# Mutations in a minibinder against Helicobacter holo-[acyl-carrier-protein] synthase

The target is holo-[acyl-carrier-protein] synthase from Helicobacter.

Target sequence: MIEIGIDLVAIARFESFIQKFGEKGLLKFLNPQEITFIKTAQNAAGFWAAKEACSKALKCGISKELGFHDILISKSPKGAPLLTLKDEKMLYFNVSYLSLSISHDSGFAIAAVVANFNN

Starting binder sequence: PSLAEVITEIVLRVLRELLEKMRRRPDGGEANEEAIRKLEALIEEYEAILEEVRRESRRERRRRRHQ

This is the structural model for those sequences.
């Protein structure tokens, strides 16, 4: 079974957010390792959109069952963003794999996630 | 380009990227084929939306020139 989630956000919201709250604000939705990838508000907006899109593909939204810190973003050896869940959440949601795409243009960040579920 | 056009083009870009990732998976199973079909259907929907948004932008520019 396949589900697809999409999310779009304005980058300007993250410019204001980072200017006001800094790294402490970023830690509200990013794990410490993920912050090492954030060089710009555009990067942060992309990671937010990715986690929101993931929650939509799992049909729960960001919730008690699935928090921002349960969703893990990393980079492939070639620098492509990768998305997964904590092991217990992969099991809880019966997920076999997740695939992620992020794009930015004209002041917006967008992400799409494909979720594949075990039988 | 209008805001609607920009948003629609960005949506298509991420969907097309995701489609290519699914096509490149070496062990494409039934789930992978289902993902490809669903992405292709979504892309077709957004391509139709993009054409309509572009058509409306052309109509709006023509109306303004005739005021």
């Amino acid at each position: 079974m396949i589900e697809i989630g999409i999310d779009l956000v304005a980058i300007a919201r993250f410019e204001s957010f980072i200017q006001k709250f800094g790294e402490k604000g970023l830690l509200k939705f990013l794990n410490p390792q993920e912050i090492t990838f954030i060089k710009t508000a555009q990067n942060a907006a992309g990671f937010w959109a990715a986690k929101e899109a993931c929650s939509k593909a799992l049909k729960c939204g960001i919730s008690k069952e699935l928090g921002f810190h349960d969703i893990l973003i990393s980079k492939s050896p070639k620098g492509a963003p990768l998305l997964t869940l904590k092991d217990e959440k992969m099991l809880y949601f019966n997920v076999s794999y997740l695939s992620l795409s992020i794009s930015h243009d004209s002041g917006f960040a967008i992400a799409a996630v494909v979720a594949n579920f075990n039988n | 380009p209008s805001l609607a056009e920009v948003i629609t083009e960005i949506v298509l870009r991420v969907l097309r990227e995701l489609l290519e990732k699914m096509r490149r998976r070496p062990d494409g199973g039934e789930a992978n084929e289902e993902a490809i079909r669903k992405l292709e259907a979504l892309i077709e929907e957004y391509e139709a939306i993009l054409e309509e948004v572009r058509r409306e932008s052309r109509r709006e520019r023509r109306r303004r020139r005739h005021q």

All structures and binding outcomes described here are computational predictions, and none has been checked by experiment.

## I10L

The I10L mutation in binder helix 1 is predicted to boost binding greatly. Leucine keeps the isoleucine's packing against target D105 and I110 and also reaches H104, while binder R13 stops packing against D105. Moving the side-chain branch away from the backbone probably gives a better fit to these strands. This mutant becomes the working design.

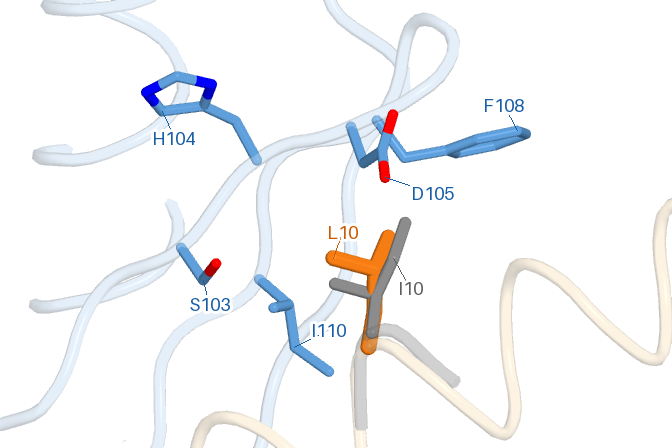
I10L beside target H104, D105 and I110, with the old side chain in gray, the new one in orange and target residues in blue. The close-ups each come from a single predicted structure, whose polar contacts are dashed; the discussion ignores those that don't recur across predictions.

## V11I and E34K

Combining V11I in helix 1 with E34K in helix 2 gives a large predicted loss. Binder residue 11 rests on target I110 either way, but K34 only grazes target I2, whereas E34 packs against both M1 and I2. Either mutation could be responsible, and neither is kept.

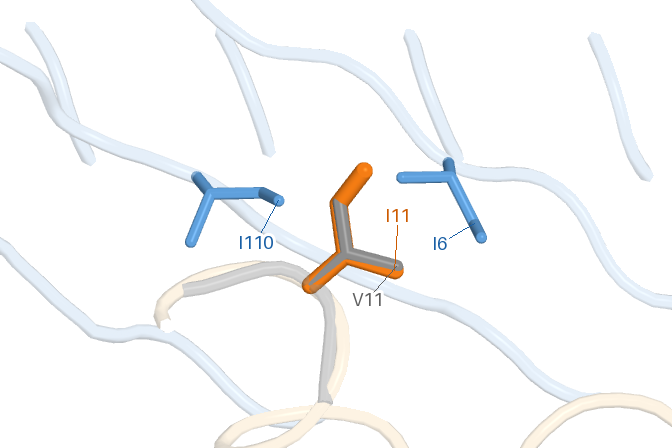
V11I with target I6 and I110.

## E34S and L42H

With E34S and L42H in helix 2, predicted binding is sharply reduced. In the working design, E34 covers target M1 and I2, and L42 meets target I4. The mutant cannot be placed reliably on the target and is discarded. Shortening one side chain and making the other more polar may weaken packing on this hydrophobic patch.

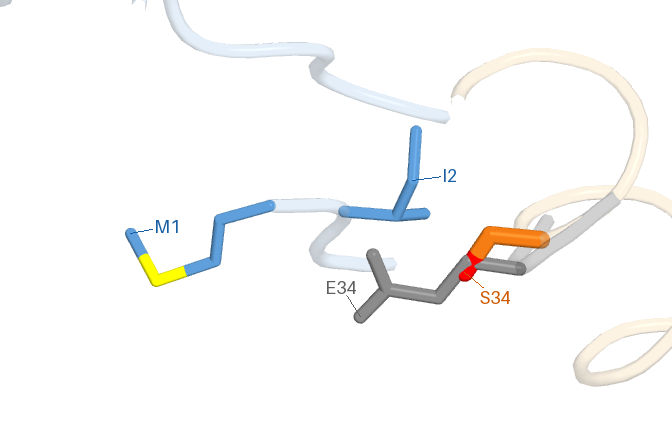
E34S with target M1 and I2.

## K38A

K38A, in helix 2, is expected to hurt binding. The lysine packs against target I2 and hydrogen-bonds to its backbone, whereas alanine merely brushes target I4. Binder L18 also loses contact with target V114. Alanine seems too short to reach the strand effectively, and K38 stays.

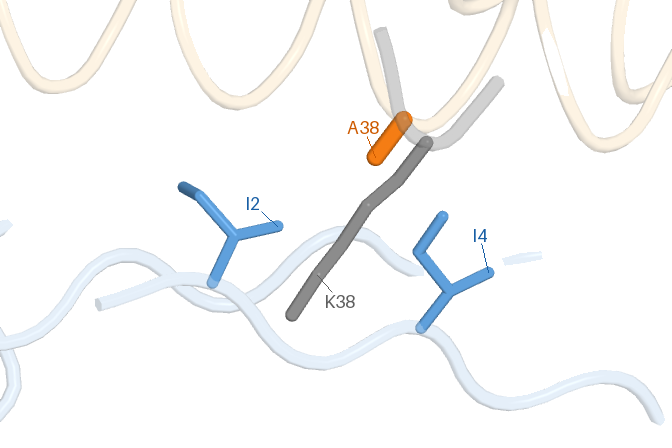
K38A with target I2 and I4.

## V11I

On its own, V11I is predicted to diminish binding. Both side chains pack against target I110, so the contacts do not explain the loss. The drop is smaller than with V11I and E34K together, suggesting that E34K carries its own cost. The working design retains valine.

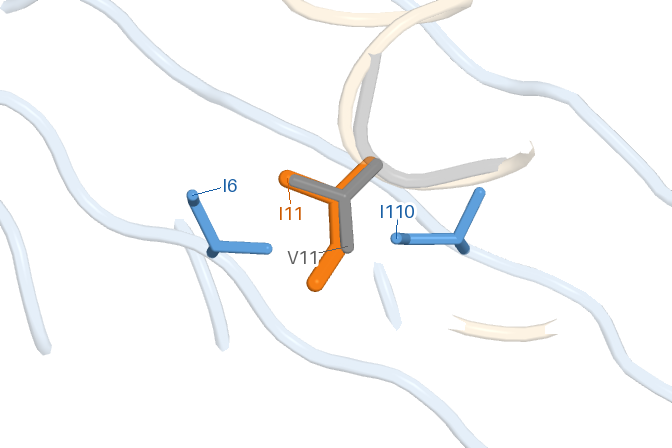
V11I beside target I6 and I110.

## L18Y and N32F

The mutant carrying L18Y in helix 1 and N32F in helix 2 is expected to be a much weaker binder. Binder L18 normally sits across target S99 to S101 and A112 to V114, while N32 hardly reaches target Y97. No dependable binding mode emerges, and the pair is dropped. Tyrosine may be too bulky for the leucine's site, although N32F could contribute.

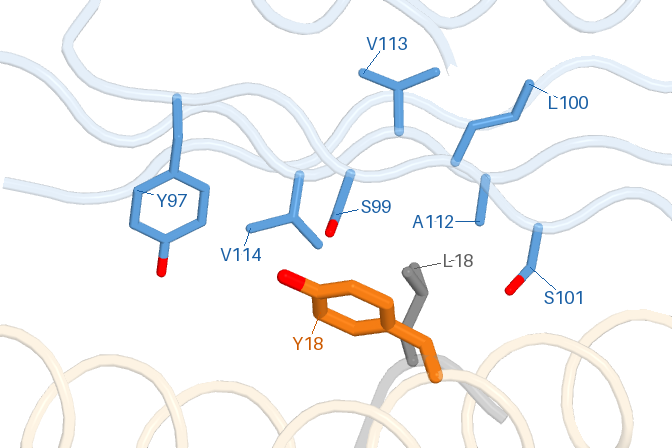
L18Y with target Y97, S99 to S101 and A112 to V114.

## L15K and A35G

Predicted binding falls steeply with L15K in helix 1 and A35G in helix 2. Beforehand, binder L15 lightly touches target I6 and A35 packs against target I2; afterward, the binder's position is uncertain. A charge beside a hydrophobic residue could be costly, as could a glycine that removes a packing methyl and loosens the helix. Neither is retained.

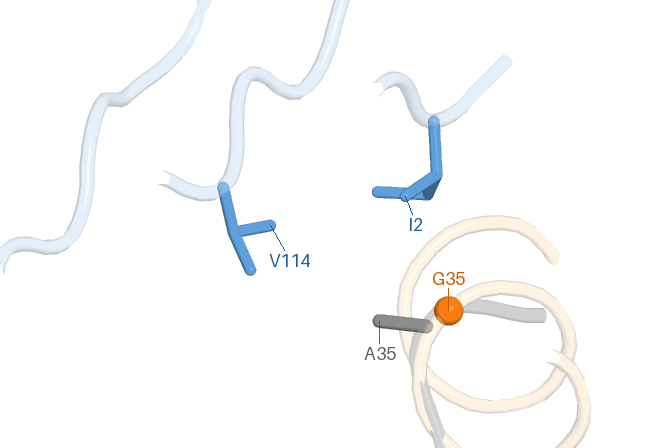
A35G near target I2 and V114, with the mutant superimposed on the earlier design's pose.

## E17D and K38D

Together, E17D in helix 1 and K38D in helix 2 are expected to hurt binding severely. They replace residues that hydrogen-bond to target S101 and the I2 backbone, respectively, and the resulting complex is too uncertain to assign contacts. Like alanine, aspartate at binder position 38 lacks lysine's reach, which may account for part of the loss. The working design stands.

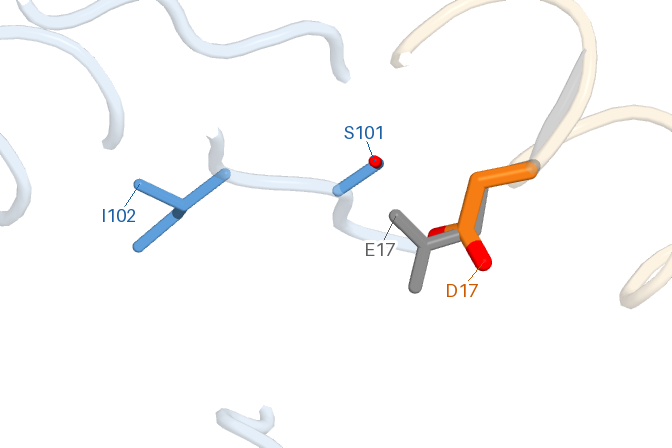
E17D near target S101 and I102, with the mutant overlaid on the earlier design's pose.

## E9R and L15F

Predicted binding is improved by E9R and L15F, both in helix 1. Binder E9 has no persistent partner, but R9 forms a salt bridge with target D105. F15 packs against target I6 and A112, where leucine only skims I6. Elsewhere, binder V11 gains target I6, while V14 and L42 lose target S103 and I4, respectively. Charge complementarity and fuller hydrophobic packing may both help, and both mutations enter the working design.

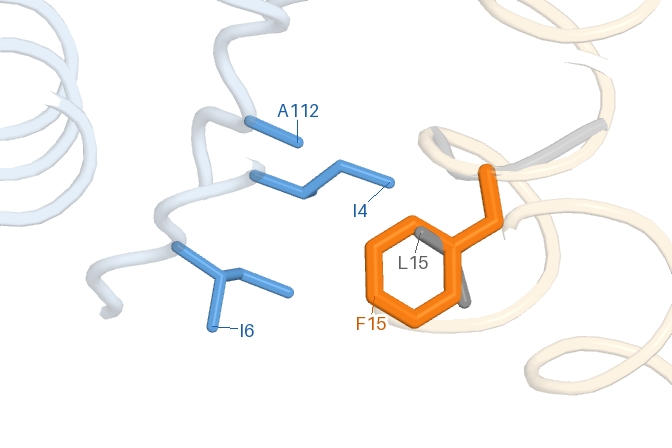
L15F with target I4, I6 and A112.

## V6I and L10Q

The helix 1 pair V6I and L10Q produces a large predicted loss. Binder residue 6 still meets target S106. Q10 hydrogen-bonds to the target F108 backbone but gives up leucine's packing on S103 and H104. Binder R9 loses its salt bridge and R13 its bond to the target H104 backbone, although V14 regains S103. The new polar contact apparently fails to offset this disruption, and the mutant is set aside.

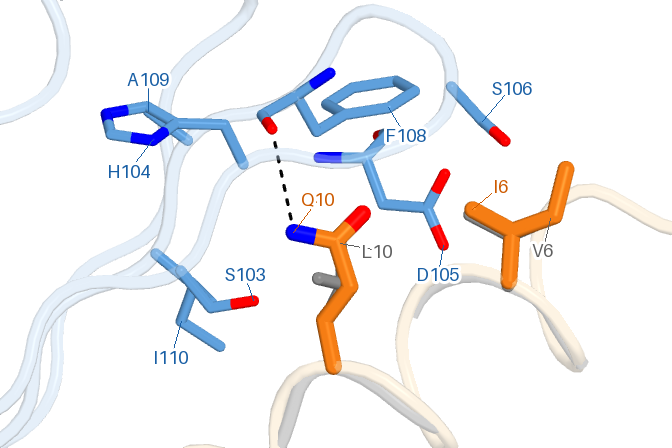
L10Q and V6I with target S103 to S106 and F108 to I110.

## L18W and A31S

L18W in helix 1, paired with A31S in helix 2, is predicted to diminish binding greatly. Binder L18 nestles among target S99 to S101, A112 and V114, while A31 has only marginal contact with target I2 and N116. The mutant finds no convincing placement and is not kept. The parallel with L18Y suggests crowding by large aromatics, though neither is tested alone.

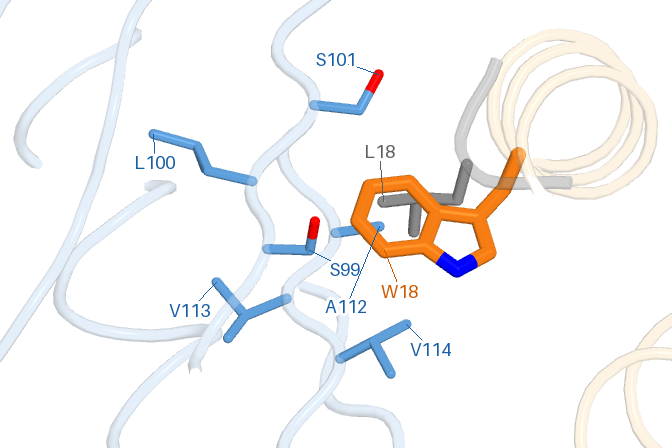
L18W with target S99 to S101 and A112 to V114.

## V11T and N32V

With V11T in helix 1 and N32V in helix 2, the mutant is expected to be a weaker binder. T11 keeps target I6 but loses I110, and binder V14 picks up target S103. Binder residue 32 stays at the fringe of target Y97. A hydroxyl between two isoleucines is a plausible cause of the loss. Both mutations are dropped.

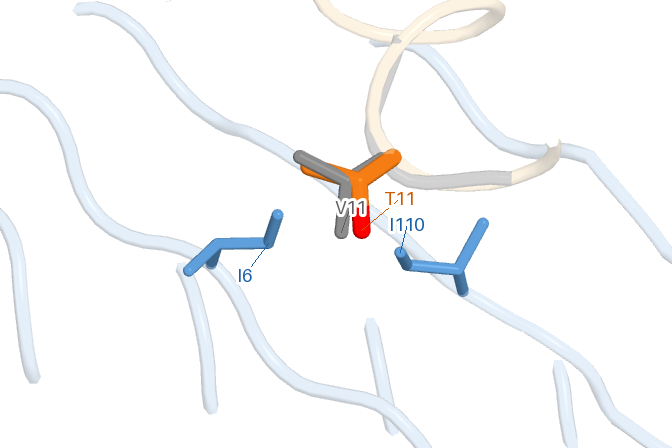
V11T with target I6 and I110.

## E17D and K21Q

E17D and K21Q in helix 1 yield a predicted gain. D17 preserves the packing and hydrogen bond with target S101, and Q21 preserves the bond to the target L100 backbone. Binder R25 gains a hydrogen bond to target Y97, while K38 loses its bond to target I2. Shorter side chains may make the same contacts with less flexibility, but their separate contributions are unknown. Both join the working design, making K38D the likelier cause of the earlier loss with E17D.

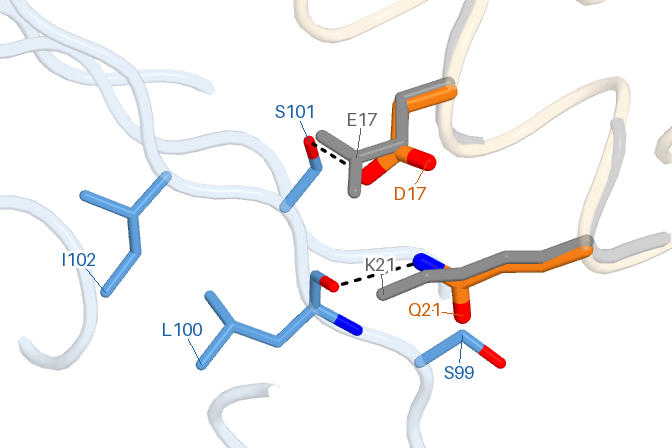
K21Q and E17D with target S99 to I102.

## M22Q and A31G

Predicted binding is essentially unchanged by M22Q in helix 1 and A31G in helix 2. Q22 replaces faint contacts to target S99 and V114 with hydrogen bonds to Y97 and S99, and G31 remains peripheral. Binder K38 recovers its backbone bond, but R25 loses its bond to target Y97. These changes may cancel, and the pair is not adopted.

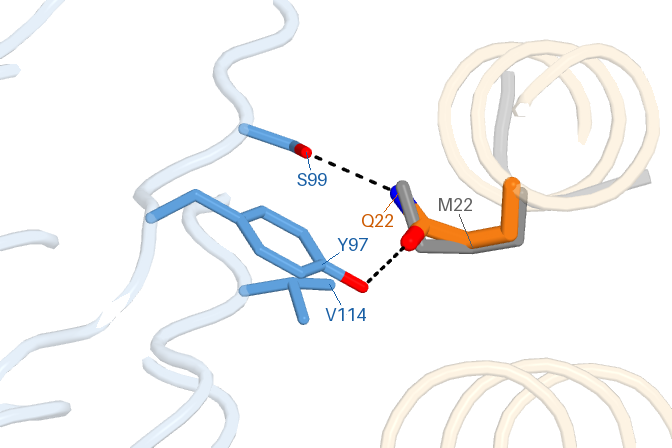
M22Q with target Y97, S99 and V114.

## N32V and R54K

The helix 2 mutations N32V and R54K are expected to make little difference. Binder residue 32 still only grazes target Y97, and residue 54 has no lasting contact in either form. Binder K38 regains its backbone bond, while R9 loses its salt bridge and R25 its hydrogen bond. Neither mutation is kept, but the result points toward V11T as the source of the earlier loss with N32V.

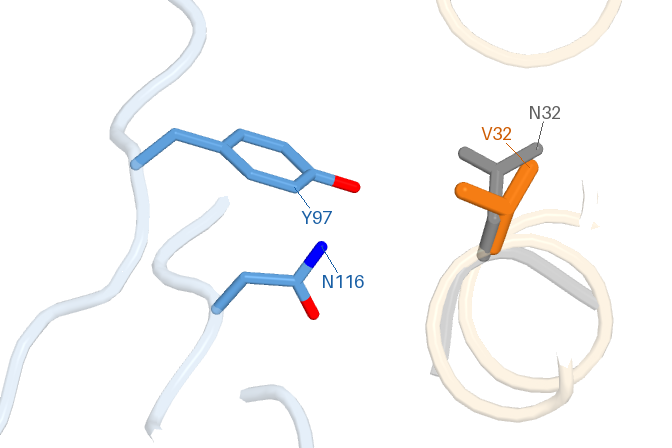
N32V with target Y97 and N116.

## L3E and A31G

L3E in helix 1 with A31G brings no clear predicted gain or loss. Glutamate packs against target F108 as leucine does, presumably through its methylene groups, and G31 makes only glancing contacts. Binder M22 gains packing on target Y97, and K38 regains its hydrogen bond as R25 loses its own. The working design is retained.

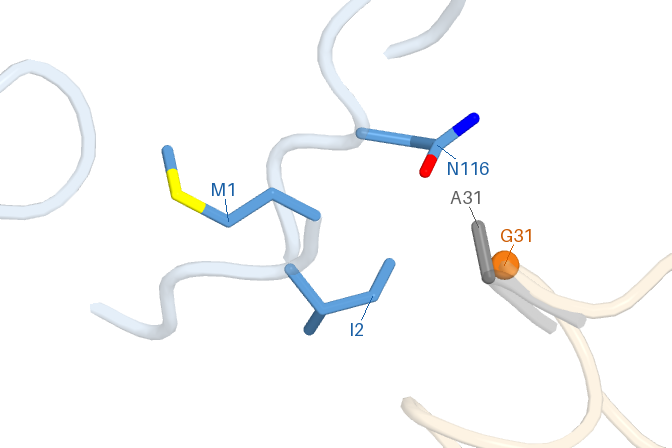
A31G with target M1, I2 and N116.

## A31G

A31G alone leaves predicted binding about the same. Alanine and glycine both scarcely touch target M1, I2 and N116, so the methyl group seems dispensable. Binder R25 loses its hydrogen bond to target Y97 without evident cost. The mutation is not carried forward.

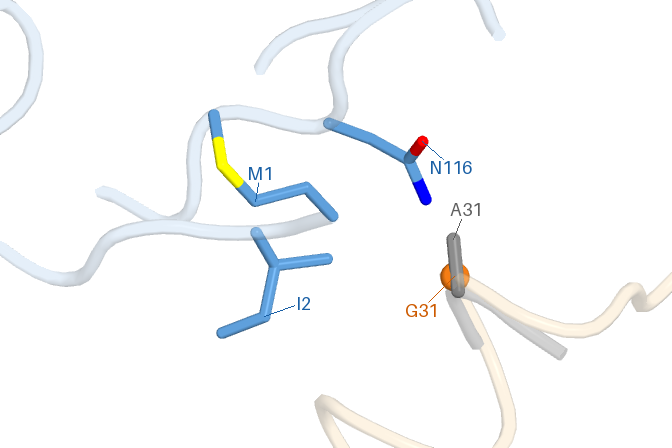
A31G beside target M1, I2 and N116.

## The resulting design

The best design carries E9R, I10L, L15F, E17D and K21Q. Its interface is modelled with confidence, and predicted binding is greatly improved over the start.

Final binder sequence: PSLAEVITRLVLRVFRDLLEQMRRRPDGGEANEEAIRKLEALIEEYEAILEEVRRESRRERRRRRHQ

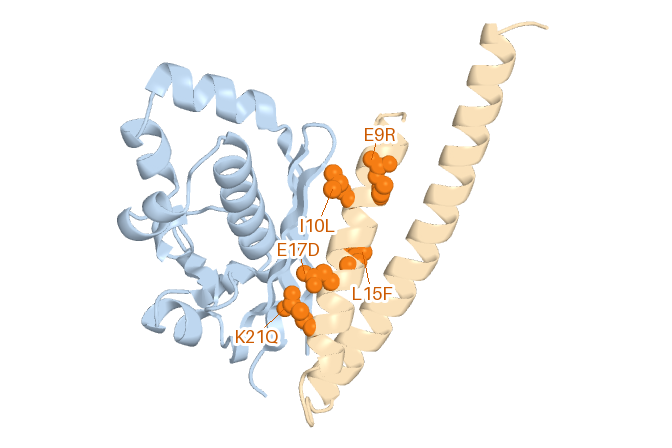
The final complex, with the target in pale blue, the binder in pale orange and side chains that differ from the start as orange spheres.

## What the target wants from a binder

The predictions favor a helix that lays closely fitted hydrophobic side chains across the target's strands. In the binder, these are L10 against target S103 to D105 and I110, V11 and F15 against I6, and V14 and L18 over S101 and A112. Polar binder residues flank this core: R9 and R13 pair with target D105, while D17 and Q21 hydrogen-bond to S101 and the L100 backbone. On helix 2, E34, A35 and the long K38 side chain cover target I2, and L39 covers I4.

The predictions disfavor isoleucine at binder position 11 and alanine at 38. Paired mutations also argue, less directly, against large aromatics at 18, polar or charged residues at 10, 11 and 15, and weakening the helix 2 packing on target I2 and I4. The changes tried at binder positions 3, 22, 31 and 54 offer no clear predicted benefit.